# Design review of a minibinder against a bacterial cupin

The starting design is a 65-residue minibinder that lays its third strand alongside a strand of its target, a bacterial cupin.

Target sequence: MTSMSRALTGEHLAFDLGEQIAELKGDDGYVRSGRVGRTLVKAGSMRITLTVVAEGVEIGTHHATSPMTLQPLEGRLRYRLGEEEFEIARGEVLFFGPGHAQDIRALEDTALLLTISSTEGDA

Starting design: QPPKRYQVFQDPNGIVVLIDEDGDIRFYTREEFEKKFGYDPAKIPVGPTSLPIPNNLKWIELREQ

Structure prediction before any mutation:
Amino acid sequence: MTSMSRALTGEHLAFDLGEQIAELKGDDGYVRSGRVGRTLVKAGSMRITLTVVAEGVEIGTHHATSPMTLQPLEGRLRYRLGEEEFEIARGEVLFFGPGHAQDIRALEDTALLLTISSTEGDA
Amino acid sequence: QPPKRYQVFQDPNGIVVLIDEDGDIRFYTREEFEKKFGYDPAKIPVGPTSLPIPNNLKWIELREQ
Repeated sequence: MTSMSRALTGEHLAFDLGEQIAELKGDDGYVRSGRVGRTLVKAGSMRITLTVVAEGVEIGTHHATSPMTLQPLEGRLRYRLGEEEFEIARGEVLFFGPGHAQDIRALEDTALLLTISSTEGDA
Repeated sequence: QPPKRYQVFQDPNGIVVLIDEDGDIRFYTREEFEKKFGYDPAKIPVGPTSLPIPNNLKWIELREQ
């Protein structure tokens, strides 16, 4: 059965994040690369993604043109702002404004919920 | 395998980000990507290092080897 890209939007969508995390951790791509993600919502300029990241794996430098939030659902990670390093874990939410470079590294097996507001300029 | 449609970009460090029609996001080195799809990674547009995907990425057709 082919996938349907329209399944990423609707009048309302609800997700069991625990089930989603378990599915992603079972993906062969997670074993291979230590990370795999899933777009839960793509609606207009908004995108919500869920990413699982194995301990020690980095998500590279990000020069965001769009504001976003990052919320660990499991685990904890380090992020860098300038020369300072910070840690964020379950129960916390981090907002990144546009124009900031970030390096994110999982300090243990981590599940991350990202909500992104894309700008018109990223075409 | 039959061909499938994907959105694909790479970050400046050469990590290829591949998004399928279900919205699942997978990460490859350029070498892994070329082995898996037989597609020249030099043809993949380079974007900023980002999980957020621009709304305007084009869909391309790839066949798994």

Binder Gly23 and Ile25 pair backbone to backbone with target Thr39 and Gly37. Binder Asp24, Arg26 and Glu32 form salt bridges with target Arg38, Asp27 and Arg32, respectively, and binder Tyr28 rests against that same Arg32. Further along, a binder loop sets Leu51 and Pro52 on a hydrophobic patch made of target Ile59, Met68, Leu114 and Ile116.

All structures and outcomes here are computational predictions, not measurements. Each design is made from, and compared with, the best one so far, called the template. Mutations always refer to the binder.

## Asp24Asn + Ile25Val + Glu32Asp

This design ranks lower than the start. Asn24 reduces the salt bridge with target Arg38 to a hydrogen bond, and the smaller Val25 stops packing against that arginine. In the helix, Asp32 loses the bridge to target Arg32, probably for lack of reach. Any of these losses could be responsible.

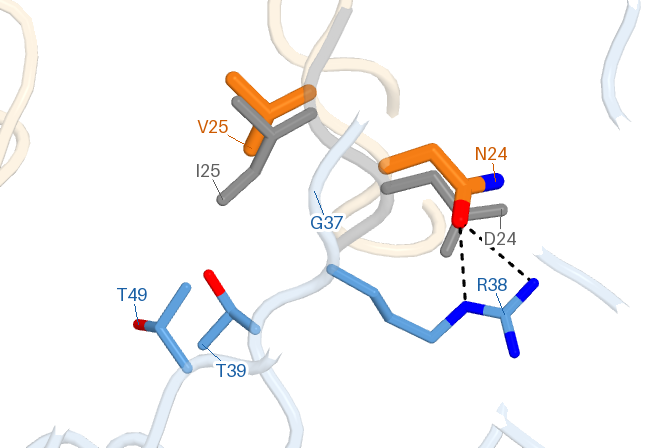
Ile25Val and Asp24Asn, with old side chains in gray, new ones in orange, and target Gly37, Arg38 and Thr39 in blue. Only one of the repeated predictions is pictured each time, with dashes for its possible hydrogen bonds; the text goes by what most predictions agree on, which may be fewer bonds.

## Asp22Leu

Predicted binding is about the same. Loop residue Asp22 only grazes the target, while leucine rests against target Ser5 and makes a backbone hydrogen bond to Arg6. These contacts near the target's N-terminus seem to add little.

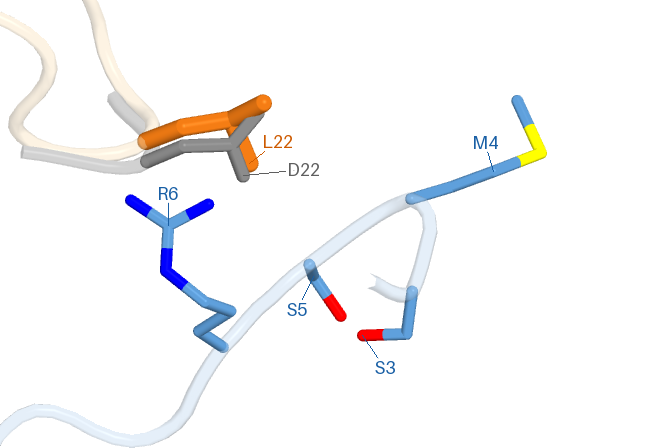
Asp22Leu beside target Ser3, Met4, Ser5 and Arg6.

## Ile15His + Ile25Asn + Phe27Glu

The ranking hardly moves. Glu27 trades aromatic packing on target Arg35 and Val36 for a salt bridge with Arg35, Asn25 loses contact with target Arg38, and His15 finds no stable partner. The backbone hydrogen bonds at binder positions 25 and 27 survive, which may explain the tolerance.

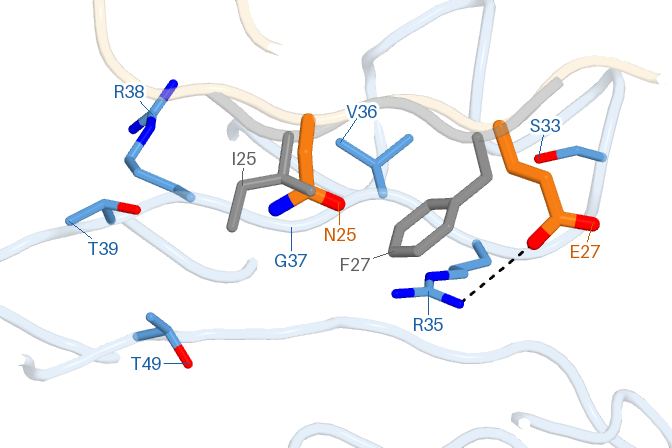
Ile25Asn and Phe27Glu along target Arg35, Val36, Gly37 and Arg38.

## Ile15Thr + Asp24Glu + Thr49Ser

The modelled interaction is essentially unchanged. Glu24 keeps the bridge to target Arg38 and adds packing, but brings its charge near target Asp27, perhaps cancelling the gain. Ser49 hydrogen bonds to target His62 in place of the Thr61 backbone, and position 15 stays peripheral.

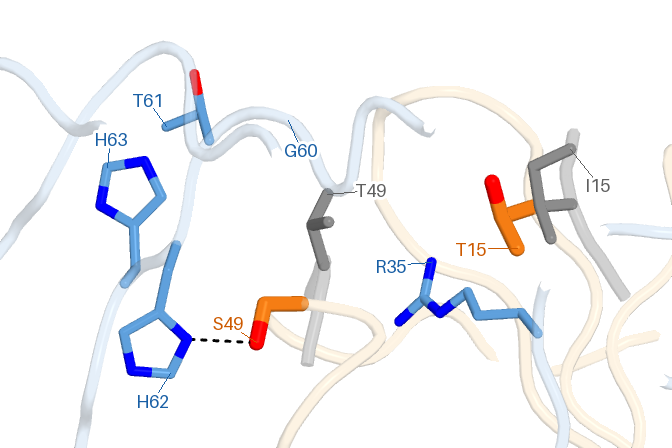
Thr49Ser and Ile15Thr with target Arg35, Thr61 and His62.

## Tyr28Asp

Predicted affinity is lower. The tyrosine's packing against target Arg32 gives way to a salt bridge, binder Lys36 ends up near that like-charged arginine, and binder Pro52 loses contact with target Ile116. An aromatic ring offers arginine a broad surface, which a short acid apparently cannot replace.

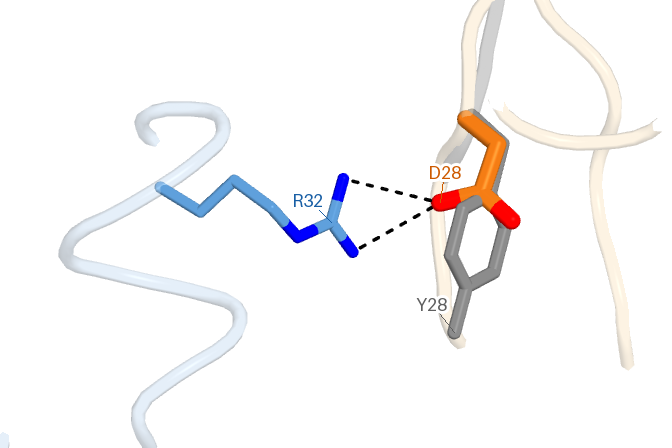
Tyr28Asp next to target Arg32.

## Asp24Ile

This mutation is predicted to boost binding, and the design becomes the template. Isoleucine replaces the salt bridge to target Arg38 with packing, while binder Gly23 loses a hydrogen bond to target Thr39. Isoleucine suits strands and can cover the aliphatic stem of an arginine. Removing an acid near target Asp27 may also help.

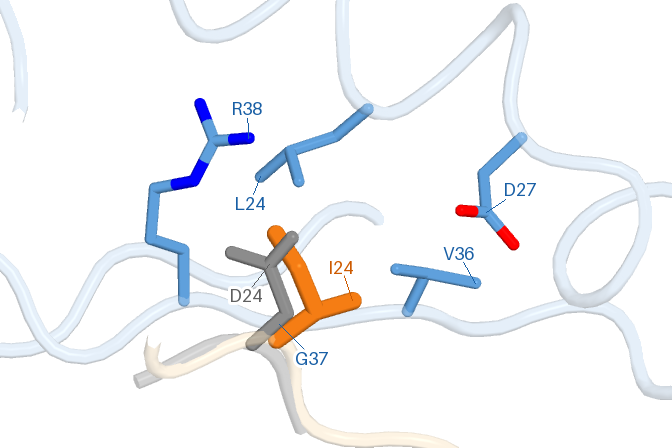
Asp24Ile among target Leu24, Asp27, Val36 and Arg38.

## Ile15Trp + Tyr28Gln + Leu51Asn

The modelled interaction gets weaker. Trp15 reaches target Ser33, but Gln28 only skims target Arg32, which also loses its bonds to binder Phe27 and Glu32. Asn51 leaves target Ile59 and Leu114 for His62. Loosening around either the arginine or the hydrophobic patch could account for the drop.

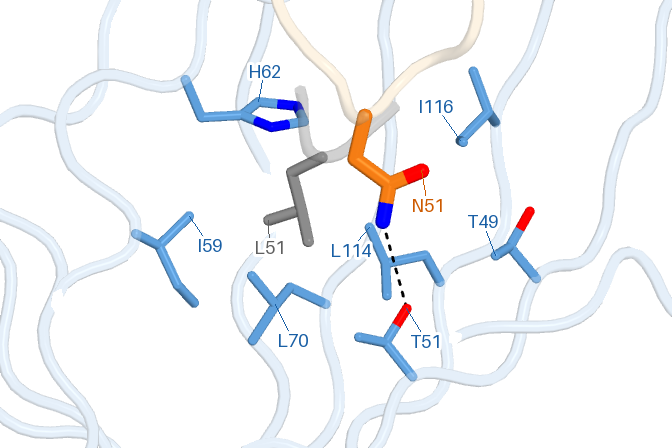
Leu51Asn with target Ile59, His62, Leu114 and Ile116.

## Gly23Glu + Leu51Glu

Predicted binding is stronger, and both mutations join Ile24 in the template. Glu23 keeps the strand pairing and adds a side chain that lies against target Leu8 and Thr39. Glu51 gives up leucine's hydrophobic contacts for a hydrogen bond to target Ser66. Filling the space left by glycine is a plausible benefit, but neither mutation is tested alone.

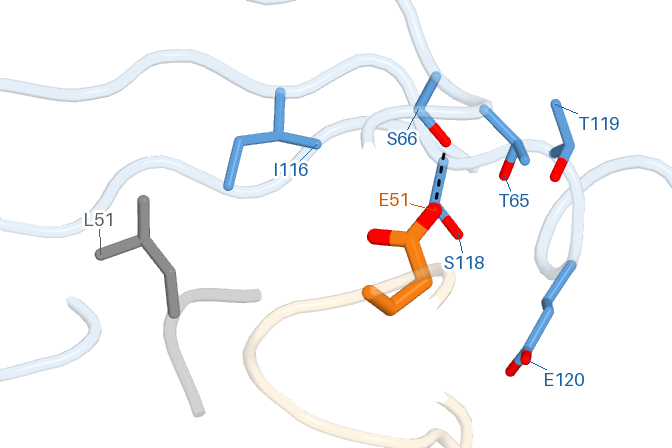
Leu51Glu near target Thr65, Ser66 and Ile116, with the old binder overlaid on the new pose.

## Glu51Tyr

This design ranks level with the template, so Glu51 stays. Tyrosine exchanges the bond to target Ser66 for packing on Leu114. Elsewhere, binder Glu23 gains a bridge to target Lys42 and binder Ile53 loses contact with target Arg47. Position 51 seems to accept quite different chemistries.

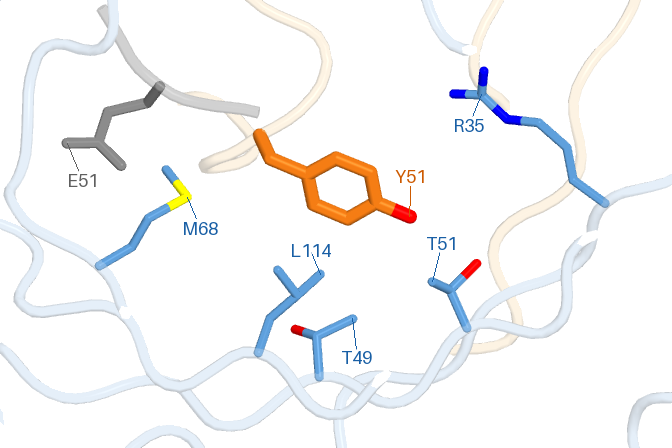
Glu51Tyr near target Arg35, Met68 and Leu114, with the old binder overlaid on the new pose.

## Phe27Trp + Pro48Asn

Predicted affinity holds steady. The larger ring of Trp27 spreads from target Arg35 onto Val36 and Gly37, and Asn48 hydrogen bonds to target Glu120, which proline only brushes. The added contacts bring no evident advantage.

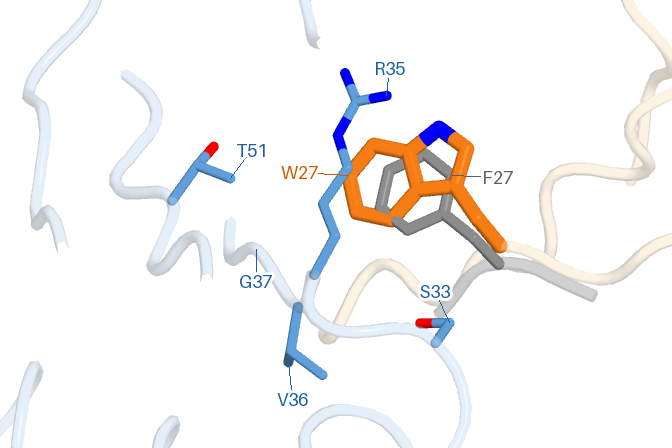
Phe27Trp against target Arg35, Val36 and Gly37.

## Thr49Ser

There is no appreciable change in rank. In this template, threonine and serine alike make only glancing contact with target His63, so the lost methyl group probably has little to do.

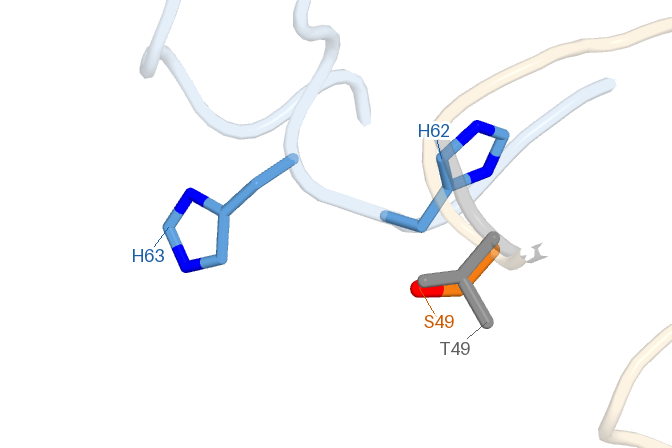
Thr49Ser beside target His62 and His63.

## Ile24Lys + Glu32Met + Glu51Asn

Together these are predicted to diminish binding sharply. Lys24 bridges to target Asp27 and touches target Leu24 and Val36, but puts a positive charge beside Arg38. Met32 lies against target Arg32 without the former salt bridge, and Asn51 loses the bond to target Ser66. A poorer charge match to this arginine-rich face is a likely cause, though the mutations cannot be separated.

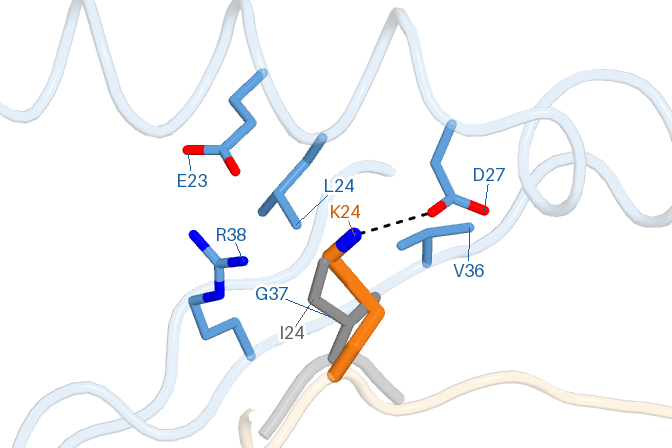
Ile24Lys among target Leu24, Asp27, Val36 and Arg38.

## Pro48Ala + Thr49Ser + Pro52Glu

The design ranks higher, and all three mutations enter the template. Where Pro52 rests on target Ile116, Glu52 hydrogen bonds to the backbone and side chains of target Thr65 and Ser66. Such a loop of amides and hydroxyls suits a carboxylate well.

Ser49 settles against target Thr61, while Ala48 makes little contact. Binder Ser50 and Glu51 now engage target Arg35, by a hydrogen bond and a salt bridge. Since Thr49Ser alone is neutral, the gain probably involves one or both proline replacements.

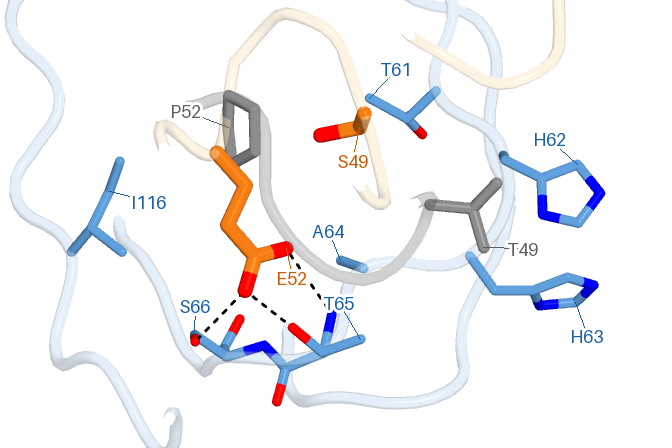
Pro52Glu and Thr49Ser with target Thr61, Thr65, Ser66 and Ile116.

## Glu21Asp + Glu23Arg

Predicted binding is far weaker. The contacts do not explain it: Arg23 keeps the strand pairing and the packing on target Leu8 and Thr39, and loop position 21 remains marginal. Reversing a charge near a basic target surface may be the cost.

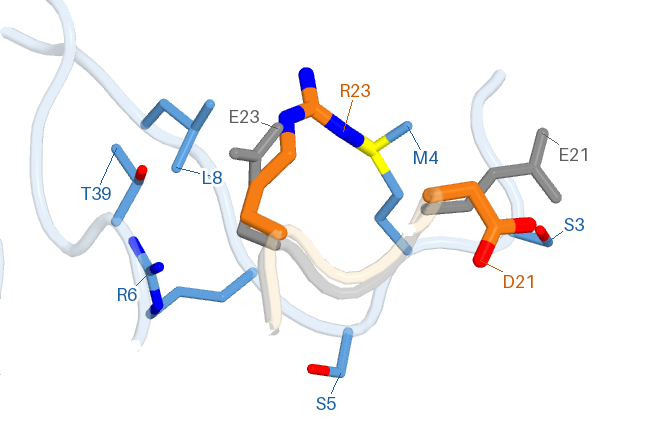
Glu23Arg and Glu21Asp with target Met4, Arg6, Leu8 and Thr39.

## Tyr28Glu

This design ranks far lower. The ring that lies against target Arg32 is gone, and the binder can no longer be placed reliably, so no new contacts can be assigned. As with aspartate, an opposite charge appears to be a poor substitute for tyrosine.

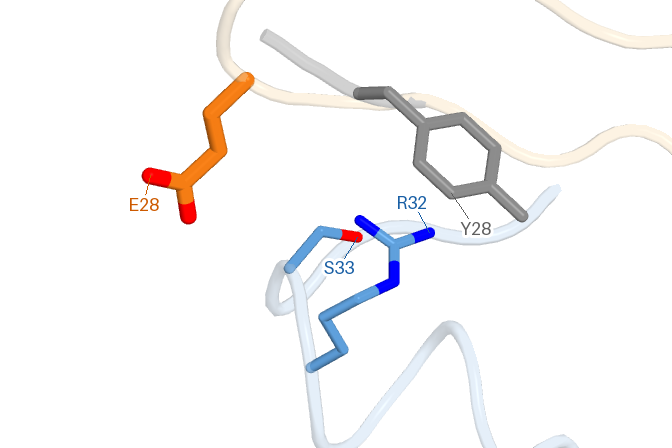
Tyr28Glu near target Arg32 and Ser33, with the variant overlaid on the template's pose.

## Tyr28Gln + Glu51Met

The modelled interaction gets much weaker, and the binder adopts a different pose. Gln28 ends up by the target's N-terminus, having left target Arg32. Met51 abandons target Arg35, Ile59 and Leu114 for the area around Arg38 and Thr39, normally occupied by the binder's third strand. The replaced side chains may help to fix the binder's orientation.

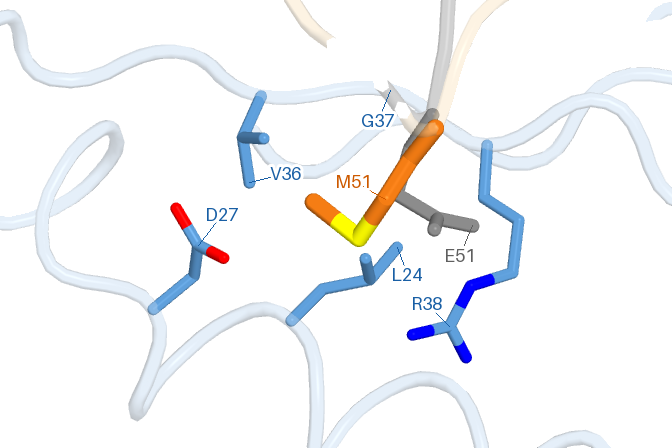
Glu51Met near target Leu24, Asp27 and Arg38, with the old binder overlaid on the new pose.

## Arg5Gln + Glu21Leu + Glu52Asp

Predicted affinity is comparable to the template's. Asp52 loses glutamate's packing on target Thr65 but retains the hydrogen bonds to Thr65 and Ser66, suggesting that the carboxylate matters more than chain length. Binder positions 5 and 21 make little or no contact before or after.

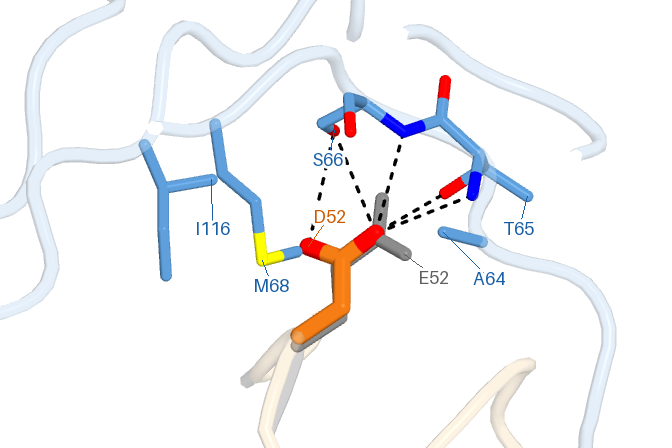
Glu52Asp beside target Ala64, Thr65 and Ser66.

## Asn55Glu

The ranking stays about where it is. In the binder loop, Glu55 swaps a hydrogen bond to target Ser118 for packing on Ser118 and Glu120 and a salt bridge with target Lys42. The exchange appears to be an even one.

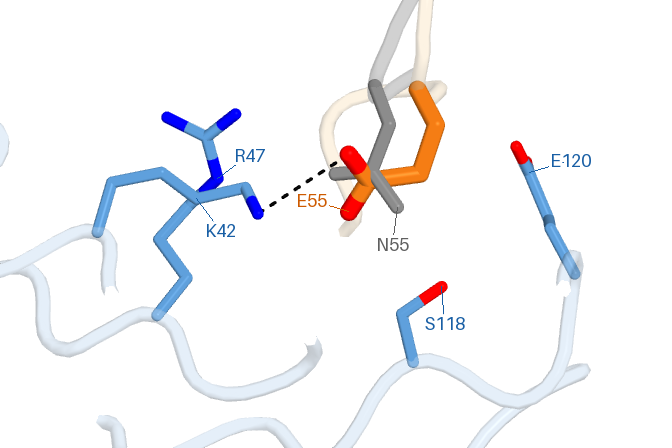
Asn55Glu with target Lys42, Arg47, Ser118 and Glu120.

## Asn55Leu

Predicted binding is again little changed. Leucine also loses the side-chain hydrogen bond and lies against target Ser118 and Glu120. The backbone hydrogen bond to target Glu120 persists with asparagine, glutamate and leucine, which may be why all are tolerated.

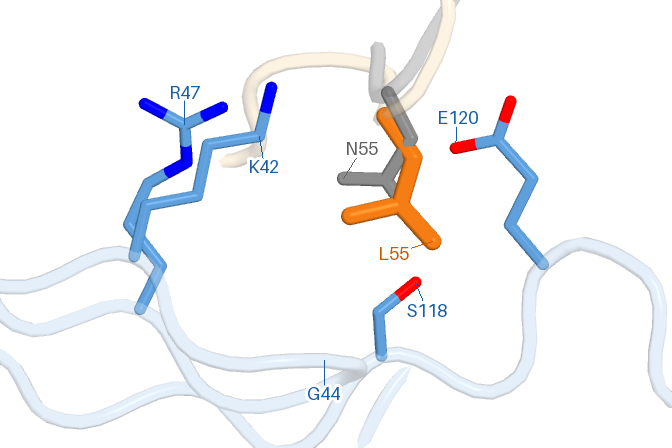
Asn55Leu with target Lys42, Ser118 and Glu120.

## The final design and what the target favors

The best design carries Gly23Glu + Asp24Ile + Pro48Ala + Thr49Ser + Leu51Glu + Pro52Glu. It ranks far higher than the start, and its interface is predicted with confidence.

Final design: QPPKRYQVFQDPNGIVVLIDEDEIIRFYTREEFEKKFGYDPAKIPVGASSEEIPNNLKWIELREQ

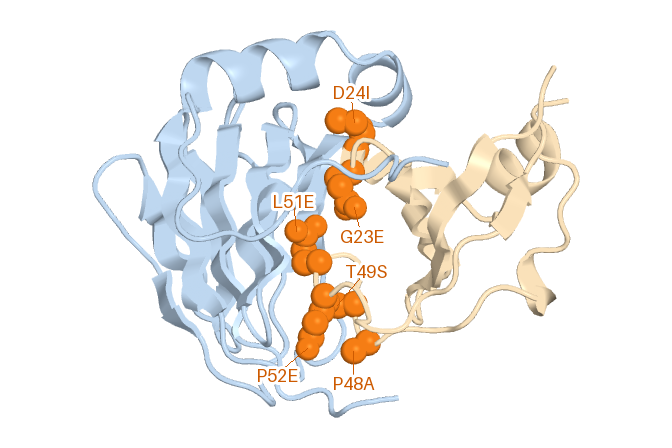
The final complex, with the target in pale blue, the binder in pale orange and side chains that differ from the start as orange spheres.

The predictions favor a binder strand that pairs with target Gly37 and Thr39 and covers the neighboring arginines. The clearest preferences, each supported by single mutations, are isoleucine over aspartate at position 24, against target Arg38, and tyrosine over either acid at position 28, against target Arg32. The best design also keeps salt bridges from binder Arg26 to target Asp27 and from binder Glu32 to target Arg32, though the first is never varied and the second only in combination.

Combined mutations point to glutamate at position 23, lying on target Leu8 and Thr39, and to an acid of either length at position 52, facing target Thr65 and Ser66. In that loop arrangement, binder Glu51 reaches both target Arg35 and the hydrophobic patch. Binder positions 22, 27, 49 and 55 tolerate the substitutions tried.

The predictions disfavor replacing Tyr28, and they disfavor designs that put a positive charge at position 23 or 24 or give up Glu32. Although this target face is basic, an acid is not the preferred partner for every arginine: at binder positions 24 and 28, hydrophobic or aromatic packing outranks aspartate's salt bridge.